# Side-chain changes in a minibinder for the SPT6 SH2 domain

How can a small helical protein cover a hydrophobic surface while also satisfying the polar groups on either side? This site on the SH2 domain of the Drosophila melanogaster transcription elongation factor SPT6 combines aliphatic side chains, which favor burial, with histidine, tyrosine and lysine, whose polar groups need water or a hydrogen-bonding partner.

Target sequence: IYARRVIAHPSFFNKSYAEVVAMLAEADQGEVALRPSSKSKDHLTATWKVADDIFQHIDVREEGKENDFSLGRSLWIGTEEFEDLDEIIARHIMPMALAARELIQYKYYKPN

Starting binder, 64 residues: SLDELEAFYNRYLAMFERLARAQANDPIQSEEDVRAFARLVAEIKRDFYRYLRRERERERRRRQ

Here is the predicted structure of the unmutated complex.
Amino acid sequence: IYARRVIAHPSFFNKSYAEVVAMLAEADQGEVALRPSSKSKDHLTATWKVADDIFQHIDVREEGKENDFSLGRSLWIGTEEFEDLDEIIARHIMPMALAARELIQYKYYKPN
Amino acid sequence: SLDELEAFYNRYLAMFERLARAQANDPIQSEEDVRAFARLVAEIKRDFYRYLRRERERERRRRQ
Repeated sequence: IYARRVIAHPSFFNKSYAEVVAMLAEADQGEVALRPSSKSKDHLTATWKVADDIFQHIDVREEGKENDFSLGRSLWIGTEEFEDLDEIIARHIMPMALAARELIQYKYYKPN
Repeated sequence: SLDELEAFYNRYLAMFERLARAQANDPIQSEEDVRAFARLVAEIKRDFYRYLRRERERERRRRQ
């Protein structure tokens, strides 16, 4: 269960854990969906498709929300601060997704 | 070199092993998701070191 949010971003969805996993099941490896966290109204969860049937759920803490529905002005994963959802995807998730693709696709080393 | 390749892979494998351990205590993760990711990391590590062992044996034979 979660509280609906008013956040305009192509990777944000007002969907539950189960709904996001079902949606990502049809998506390519490396895809991410941001969703409201059931943990708190001040948290989002970034669900990342690591590989077929393998997902990781990343907690995002918000600070400086204008109201209960808006995106926080500061976003945090652990001790690392981000300005917006694009930055989270580019600086945190995308590097992990690229590394995972390289590691998963090799049964053998392939010289580049 | 095979040593440089090992260093590259170990950096990312260590990161994923750390993530897998952190997930075990994370209330937003399901037990199924935690186990699936941990199994994936272990399989990647096994496959990589099997490859590395074979390549090092091949290199050693060329030097004899």

All structures and outcomes here are computed predictions, with no binding measurements behind them.

The binder's first helix rests on a target helix bearing Met96, Ala99 and Leu103. Its connecting loop meets target His57, and its second helix runs from the target's strands toward Tyr109. Each candidate is compared with the baseline, the best design so far.

## I28N

Replacing binder loop residue Ile28 with asparagine leaves the ranking essentially unchanged. Isoleucine touches target Asp59, whereas asparagine finds no lasting partner. That contact between hydrocarbon and an acidic residue probably contributes little. The baseline keeps Ile28.

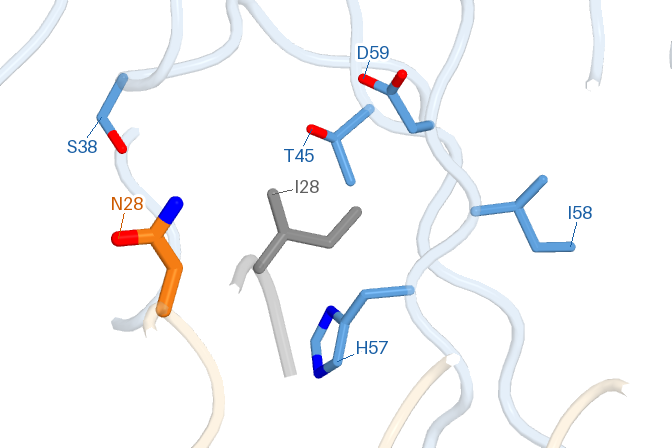
I28N, with the old side chain in gray, the new one in orange and target residues, including His57 and Asp59, in blue. Only one of the repeated predictions is pictured each time, with dashes for its possible hydrogen bonds; the text goes by what most predictions agree on, which may be fewer bonds.

## D33I

With isoleucine in place of Asp33, early in the binder's second helix, the candidate ranks lower. Aspartate hydrogen-bonds to target Tyr17 and His57. An isoleucine side chain cannot, which may explain why the binder's placement becomes uncertain.

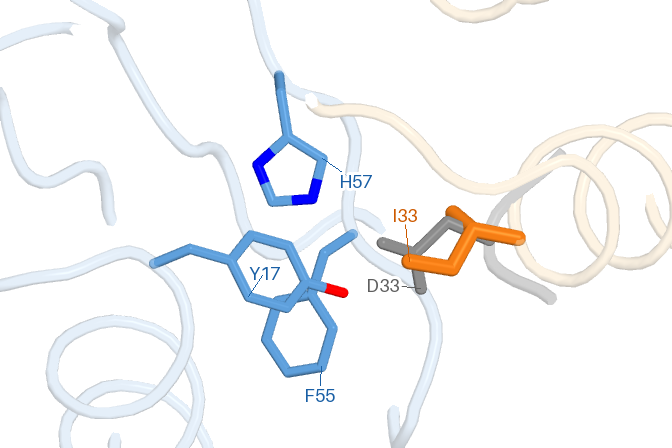
D33I overlaid on the baseline pose, beside target Tyr17, Phe55 and His57.

## I44Y

Tyrosine at binder position 44 underperforms in silico. The original isoleucine, midway along the second helix, lies against target Leu103 and Ile104. The candidate has no reliable pose, but a plausible reading is that the large ring crowds this spot.

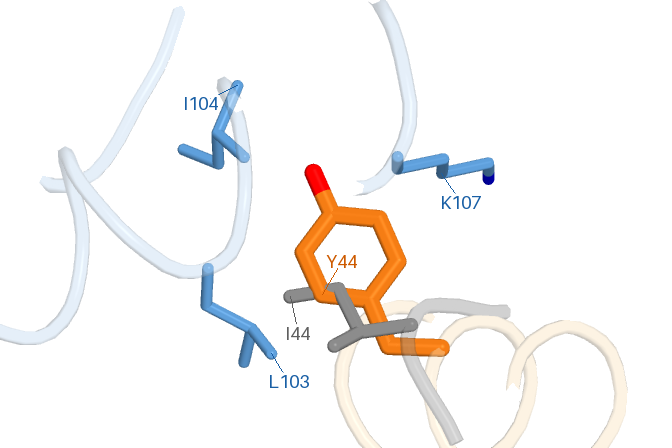
I44Y near target Leu103, Ile104 and Lys107.

## Q29N

Shortening binder Gln29 to asparagine has a negative predicted effect. From the loop, glutamine leans on target His57 and hydrogen-bonds to its backbone. Asparagine keeps the amide on a shorter arm and leaves the docking uncertain, suggesting that reach matters.

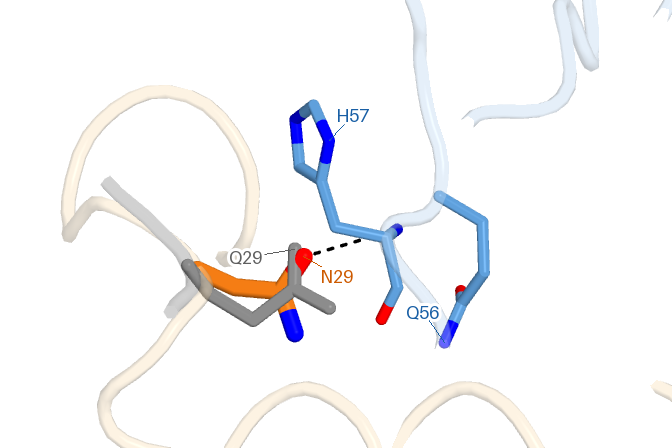
Q29N beside target Gln56 and His57.

## L40T

The modelled interaction gets weaker when Leu40, in the binder's second helix, becomes threonine. Leucine contacts Ile54 on a target strand. Threonine, smaller and partly polar, probably covers this hydrophobic surface less well, although its contacts cannot be assigned with confidence.

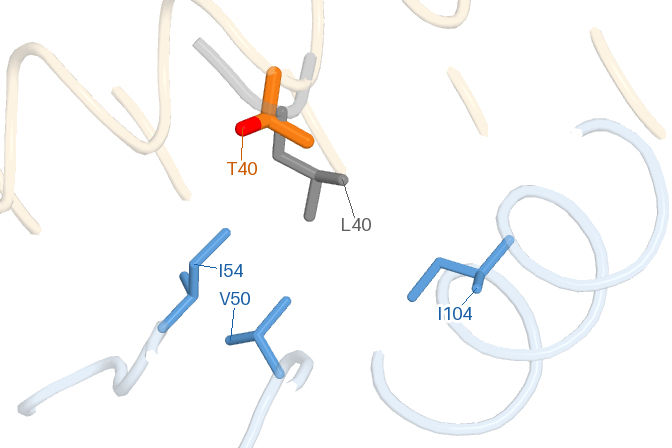
L40T with target Val50, Ile54 and Ile104.

## F16L

Exchanging Phe16 for leucine in the binder's first helix lowers the ranking. The phenyl ring covers target Ala99, Ala100 and Leu103, while the leucine candidate has no dependable placement. Small alanines may leave a space that needs a broad side chain to fill it.

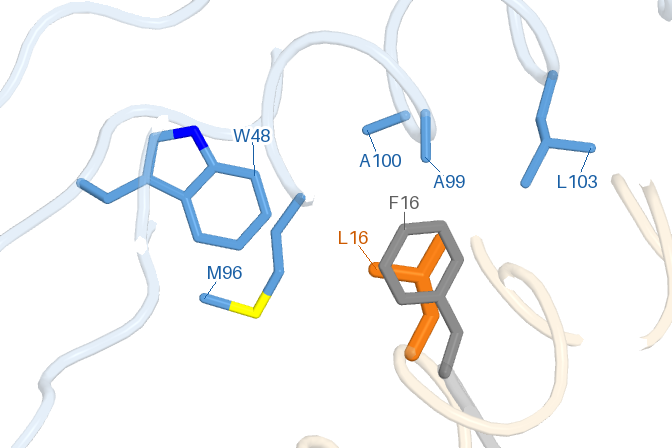
F16L facing target Met96, Ala99, Ala100 and Leu103.

## F37N

Asparagine in place of binder Phe37 underperforms in silico. This second-helix ring rests on target Val50 and Ile54, and without it the complex is poorly defined. A small polar amide is presumably a bad match for those hydrocarbon side chains.

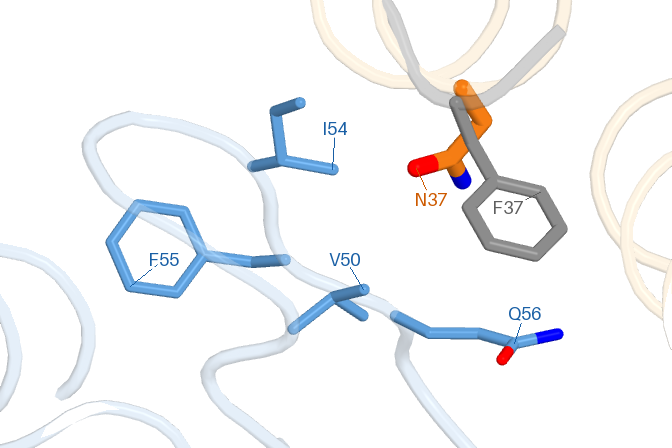
F37N superimposed on the baseline pose, near target Val50, Ile54 and Gln56.

## D33Y

The predicted effect of changing binder Asp33 to tyrosine is negative. No trustworthy arrangement replaces aspartate's hydrogen bonds to target Tyr17 and His57. Considered alongside isoleucine, tyrosine suggests that the position favors a compact carboxylate, for which a hydroxyl on a long ring is no substitute.

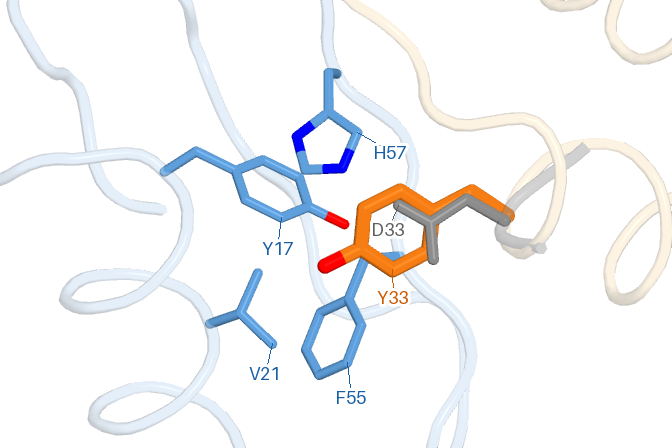
D33Y laid onto the baseline pose, with target Tyr17, Val21 and His57.

## Y9I and R54V

Changing binder Tyr9 to isoleucine and Arg54 to valine makes the modelled interaction far stronger. In the first helix, Ile9 retains tyrosine's contacts with target Leu103 and Tyr106. In the second, Val54 meets target Pro111, where arginine had no steady partner. Binder Tyr12 also gains contact with target Glu102, and binder Leu13 with target Leu103.

The smaller Ile9 may let the first helix settle, while valine offers proline a nonpolar neighbor. Their contributions cannot be separated, and both enter the baseline.

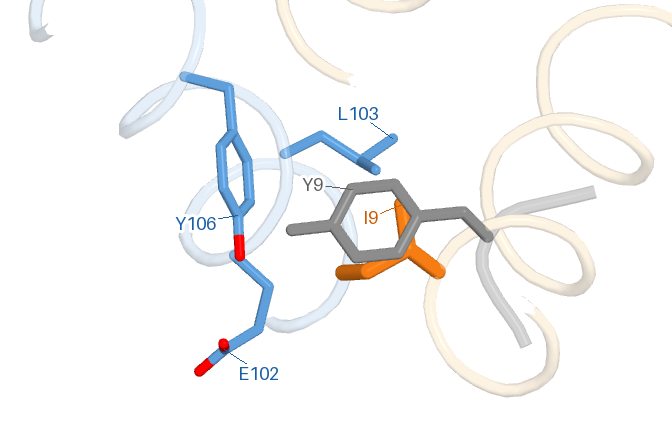
Y9I beside target Glu102, Leu103 and Tyr106.

## L13F

Phenylalanine at binder position 13 ranks far lower. The baseline's leucine reaches from the first helix to target Leu103, but the candidate cannot be placed reliably. With several binder residues already gathered around that target leucine, there may be no room for a rigid ring.

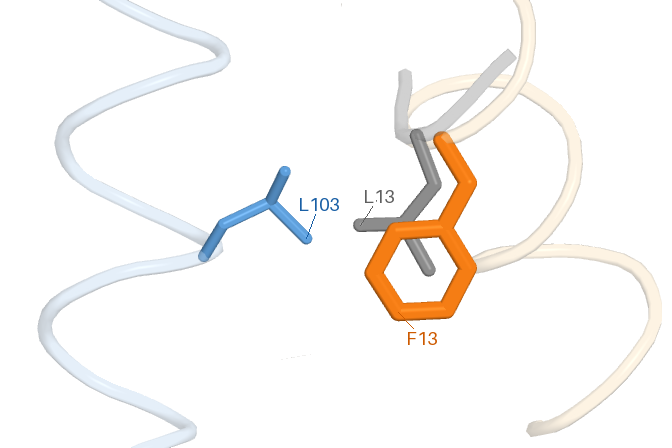
L13F next to target Leu103.

## Y51I

Replacing Tyr51 with isoleucine in the binder's second helix weakens the modelled interaction. Tyrosine lies against target Tyr106, whereas isoleucine only grazes Tyr106 and Lys110. Binder Val54 also loses target Pro111, so removing the ring appears to loosen neighboring packing.

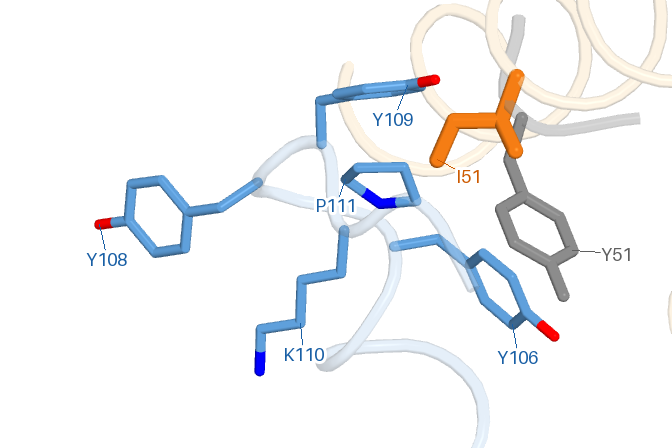
Y51I among target Tyr106, Tyr109, Lys110 and Pro111.

## I44S

Serine in place of binder Ile44 outperforms the baseline in silico. It keeps the contact with target Leu103 and gives up Ile104. Meanwhile, binder Leu40 trades target Lys107 for Ile104, binder Asp47 gains target Tyr106, and binder Ile28 gains target His57.

Given tyrosine's poorer result here, less bulk may allow the helix to seat more comfortably. A position facing hydrophobic residues does not always need a large hydrophobic side chain. Ser44 is carried forward.

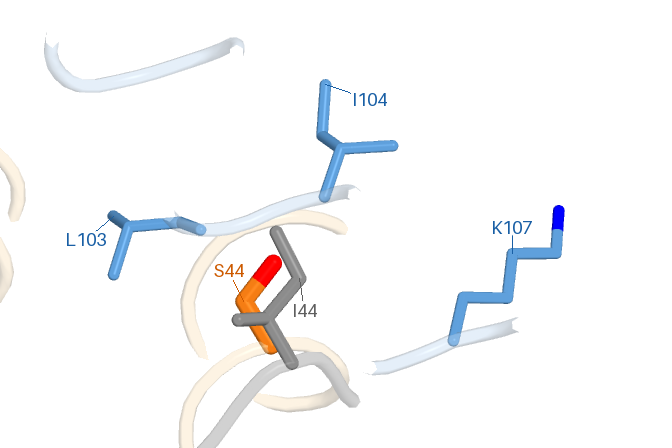
I44S with target Leu103, Ile104 and Lys107.

## D47W

Changing binder Asp47 to tryptophan has a strongly negative predicted effect. Either side chain contacts target Tyr106 and Lys107 from the second helix, so the local partners do not explain the drop. Farther away, binder Tyr12 loses target Glu102 and Leu103, and binder Ile28 loses target His57. The bulky indole may shift the whole binder.

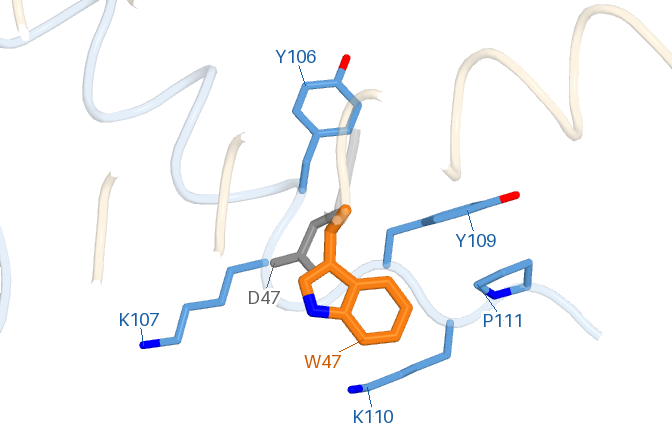
D47W beside target Tyr106, Lys107 and Tyr109.

## R58L

Leucine at binder position 58, late in the second helix, has a roughly neutral predicted effect. Arginine hydrogen-bonds to target Tyr109 and touches Pro111, while leucine merely brushes Tyr109. These peripheral contacts seem dispensable, perhaps because water competes for the hydrogen bond. Arg58 stays.

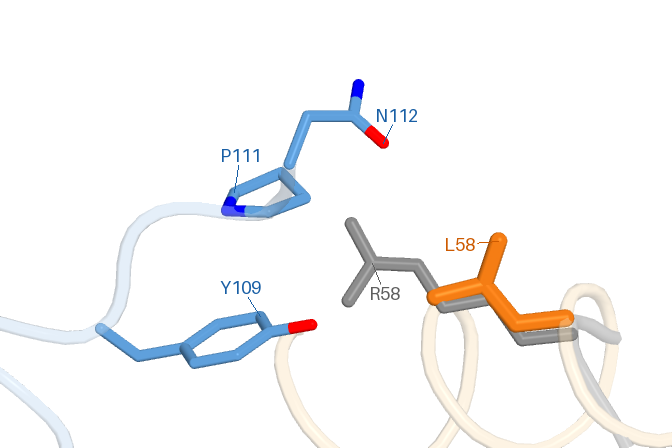
R58L near target Tyr109, Pro111 and Asn112.

## D47Y and F48L

A candidate combining tyrosine at binder position 47 with leucine at 48 ranks far lower. In the baseline, Asp47 contacts target Tyr106 and Lys107, and Phe48 also rests on Tyr106. The new pair gives no credible pose. Added bulk at 47 would be consistent with the tryptophan result, but losing the ring at 48 could also be responsible.

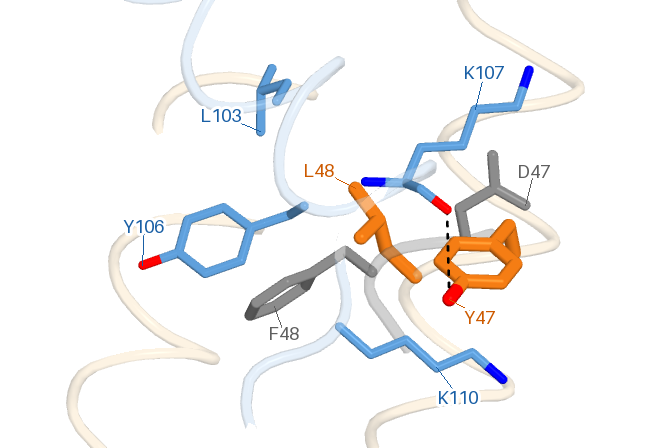
D47Y and F48L with target Leu103, Tyr106 and Lys107.

## Y51I with Ser44 present

On the baseline that now carries Ser44, changing binder Tyr51 to isoleucine underperforms by a wide margin in silico. Isoleucine retains contact with target Tyr106 and Tyr109, yet Tyr109 loses its packing with binder Val54 and its hydrogen bond with binder Arg58. In both backgrounds, the ring seems to help position its neighbors against the target loop.

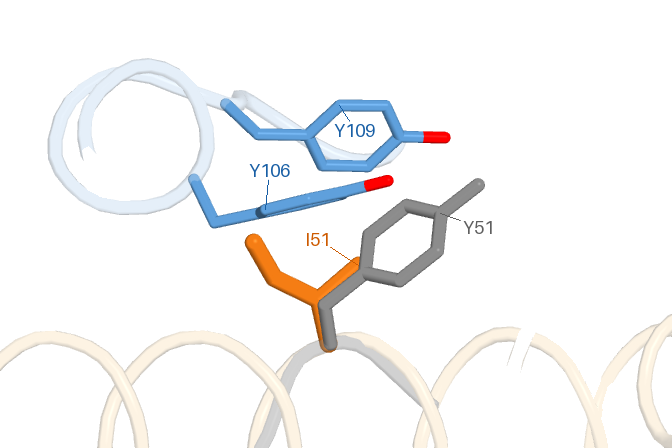
Y51I beside target Tyr106 and Tyr109.

## F16S

The modelled interaction becomes much weaker with serine replacing binder Phe16. In this baseline the ring spans target Trp48, Met96, Ala99, Ala100 and Leu103. Serine leaves the pose unresolved, as leucine did, supporting the idea that this patch needs broad nonpolar coverage.

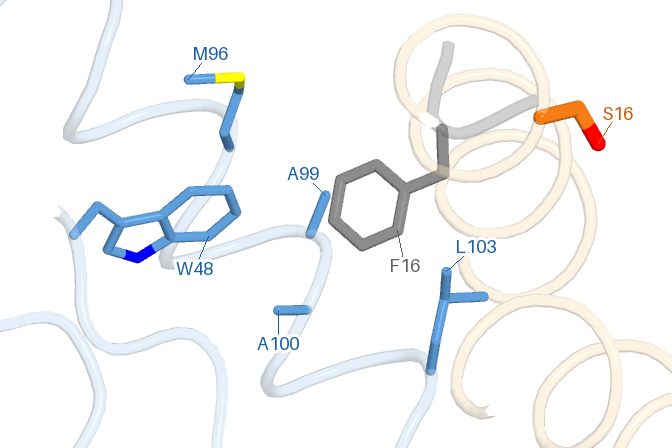
F16S overlaid on the baseline pose, facing target Trp48, Met96, Ala99 and Leu103.

## E55F

Substituting phenylalanine for Glu55 in the binder's second helix lowers the ranking sharply. Glutamate hydrogen-bonds to target Tyr109, which a phenyl ring cannot do in the same way, and the candidate's placement is uncertain. This polar contact may matter more than the one binder Arg58 makes to the same tyrosine.

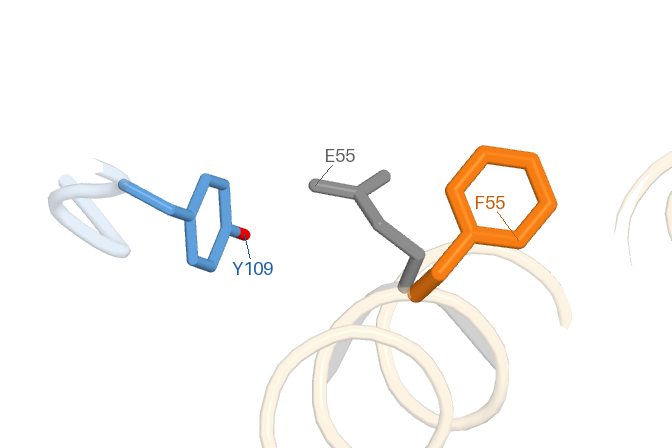
E55F superimposed on the baseline pose, next to target Tyr109.

## L40W

Tryptophan in place of binder Leu40 has a positive predicted effect. Leucine contacts target Ile54 and Ile104. The indole gives up Ile104 but spreads across Val50, Ala51 and Ile54 on the strands and Ala100 and Leu103 on the helix. Binder Asp33 gains packing against target His57, while binder Tyr12 loses target Leu103.

Together with the threonine result, this suggests a roomy hydrophobic hollow that leucine only partly fills. Trp40 joins the baseline.

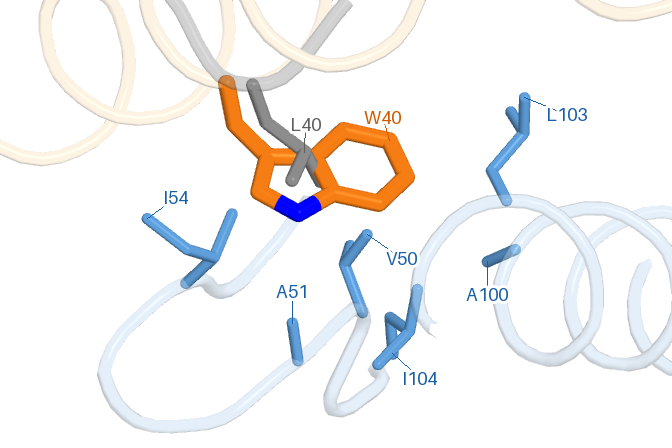
L40W among target Val50, Ala51, Ile54, Ala100 and Leu103.

## Y9I, L40W, I44S and R54V together

The best design overall carries these four changes. It ranks far higher than the start, and its interface is predicted with confidence.

Final sequence: SLDELEAFINRYLAMFERLARAQANDPIQSEEDVRAFARWVAESKRDFYRYLRVERERERRRRQ

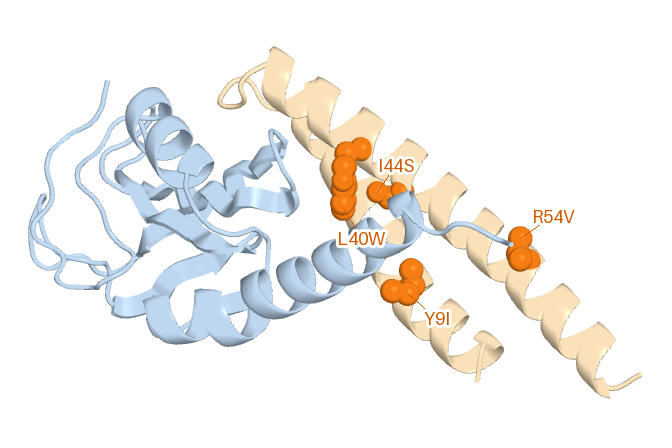
The final complex, with the target in pale blue, the binder in pale orange and the Y9I, L40W, I44S and R54V side chains as orange spheres.

## What the predictions favor at this site

At the center, the predictions favor large aromatic side chains on the binder: Phe16 over the target helix, Phe37 on the strands and Trp40 bridging both. Around target Leu103, they prefer more restrained bulk, with binder Leu13 and a small Ser44. Aliphatic Ile9 and Val54 are favored as a pair.

Toward the ends, they favor specific polar partners. Binder Gln29 reaches the backbone of target His57, Asp33 bonds to target Tyr17 and His57, and Glu55 bonds to target Tyr109. Nearby, binder Tyr51 supplies a ring against target Tyr106 and Tyr109. Binder positions 28 and 58 each tolerate the change tried.

The predictions argue against shrinking binder residues 16, 37, 40 or 51, shortening Gln29, replacing the carboxylates at 33 or 55 with hydrophobic or aromatic groups, and putting bulky rings at 13, 44 or 47.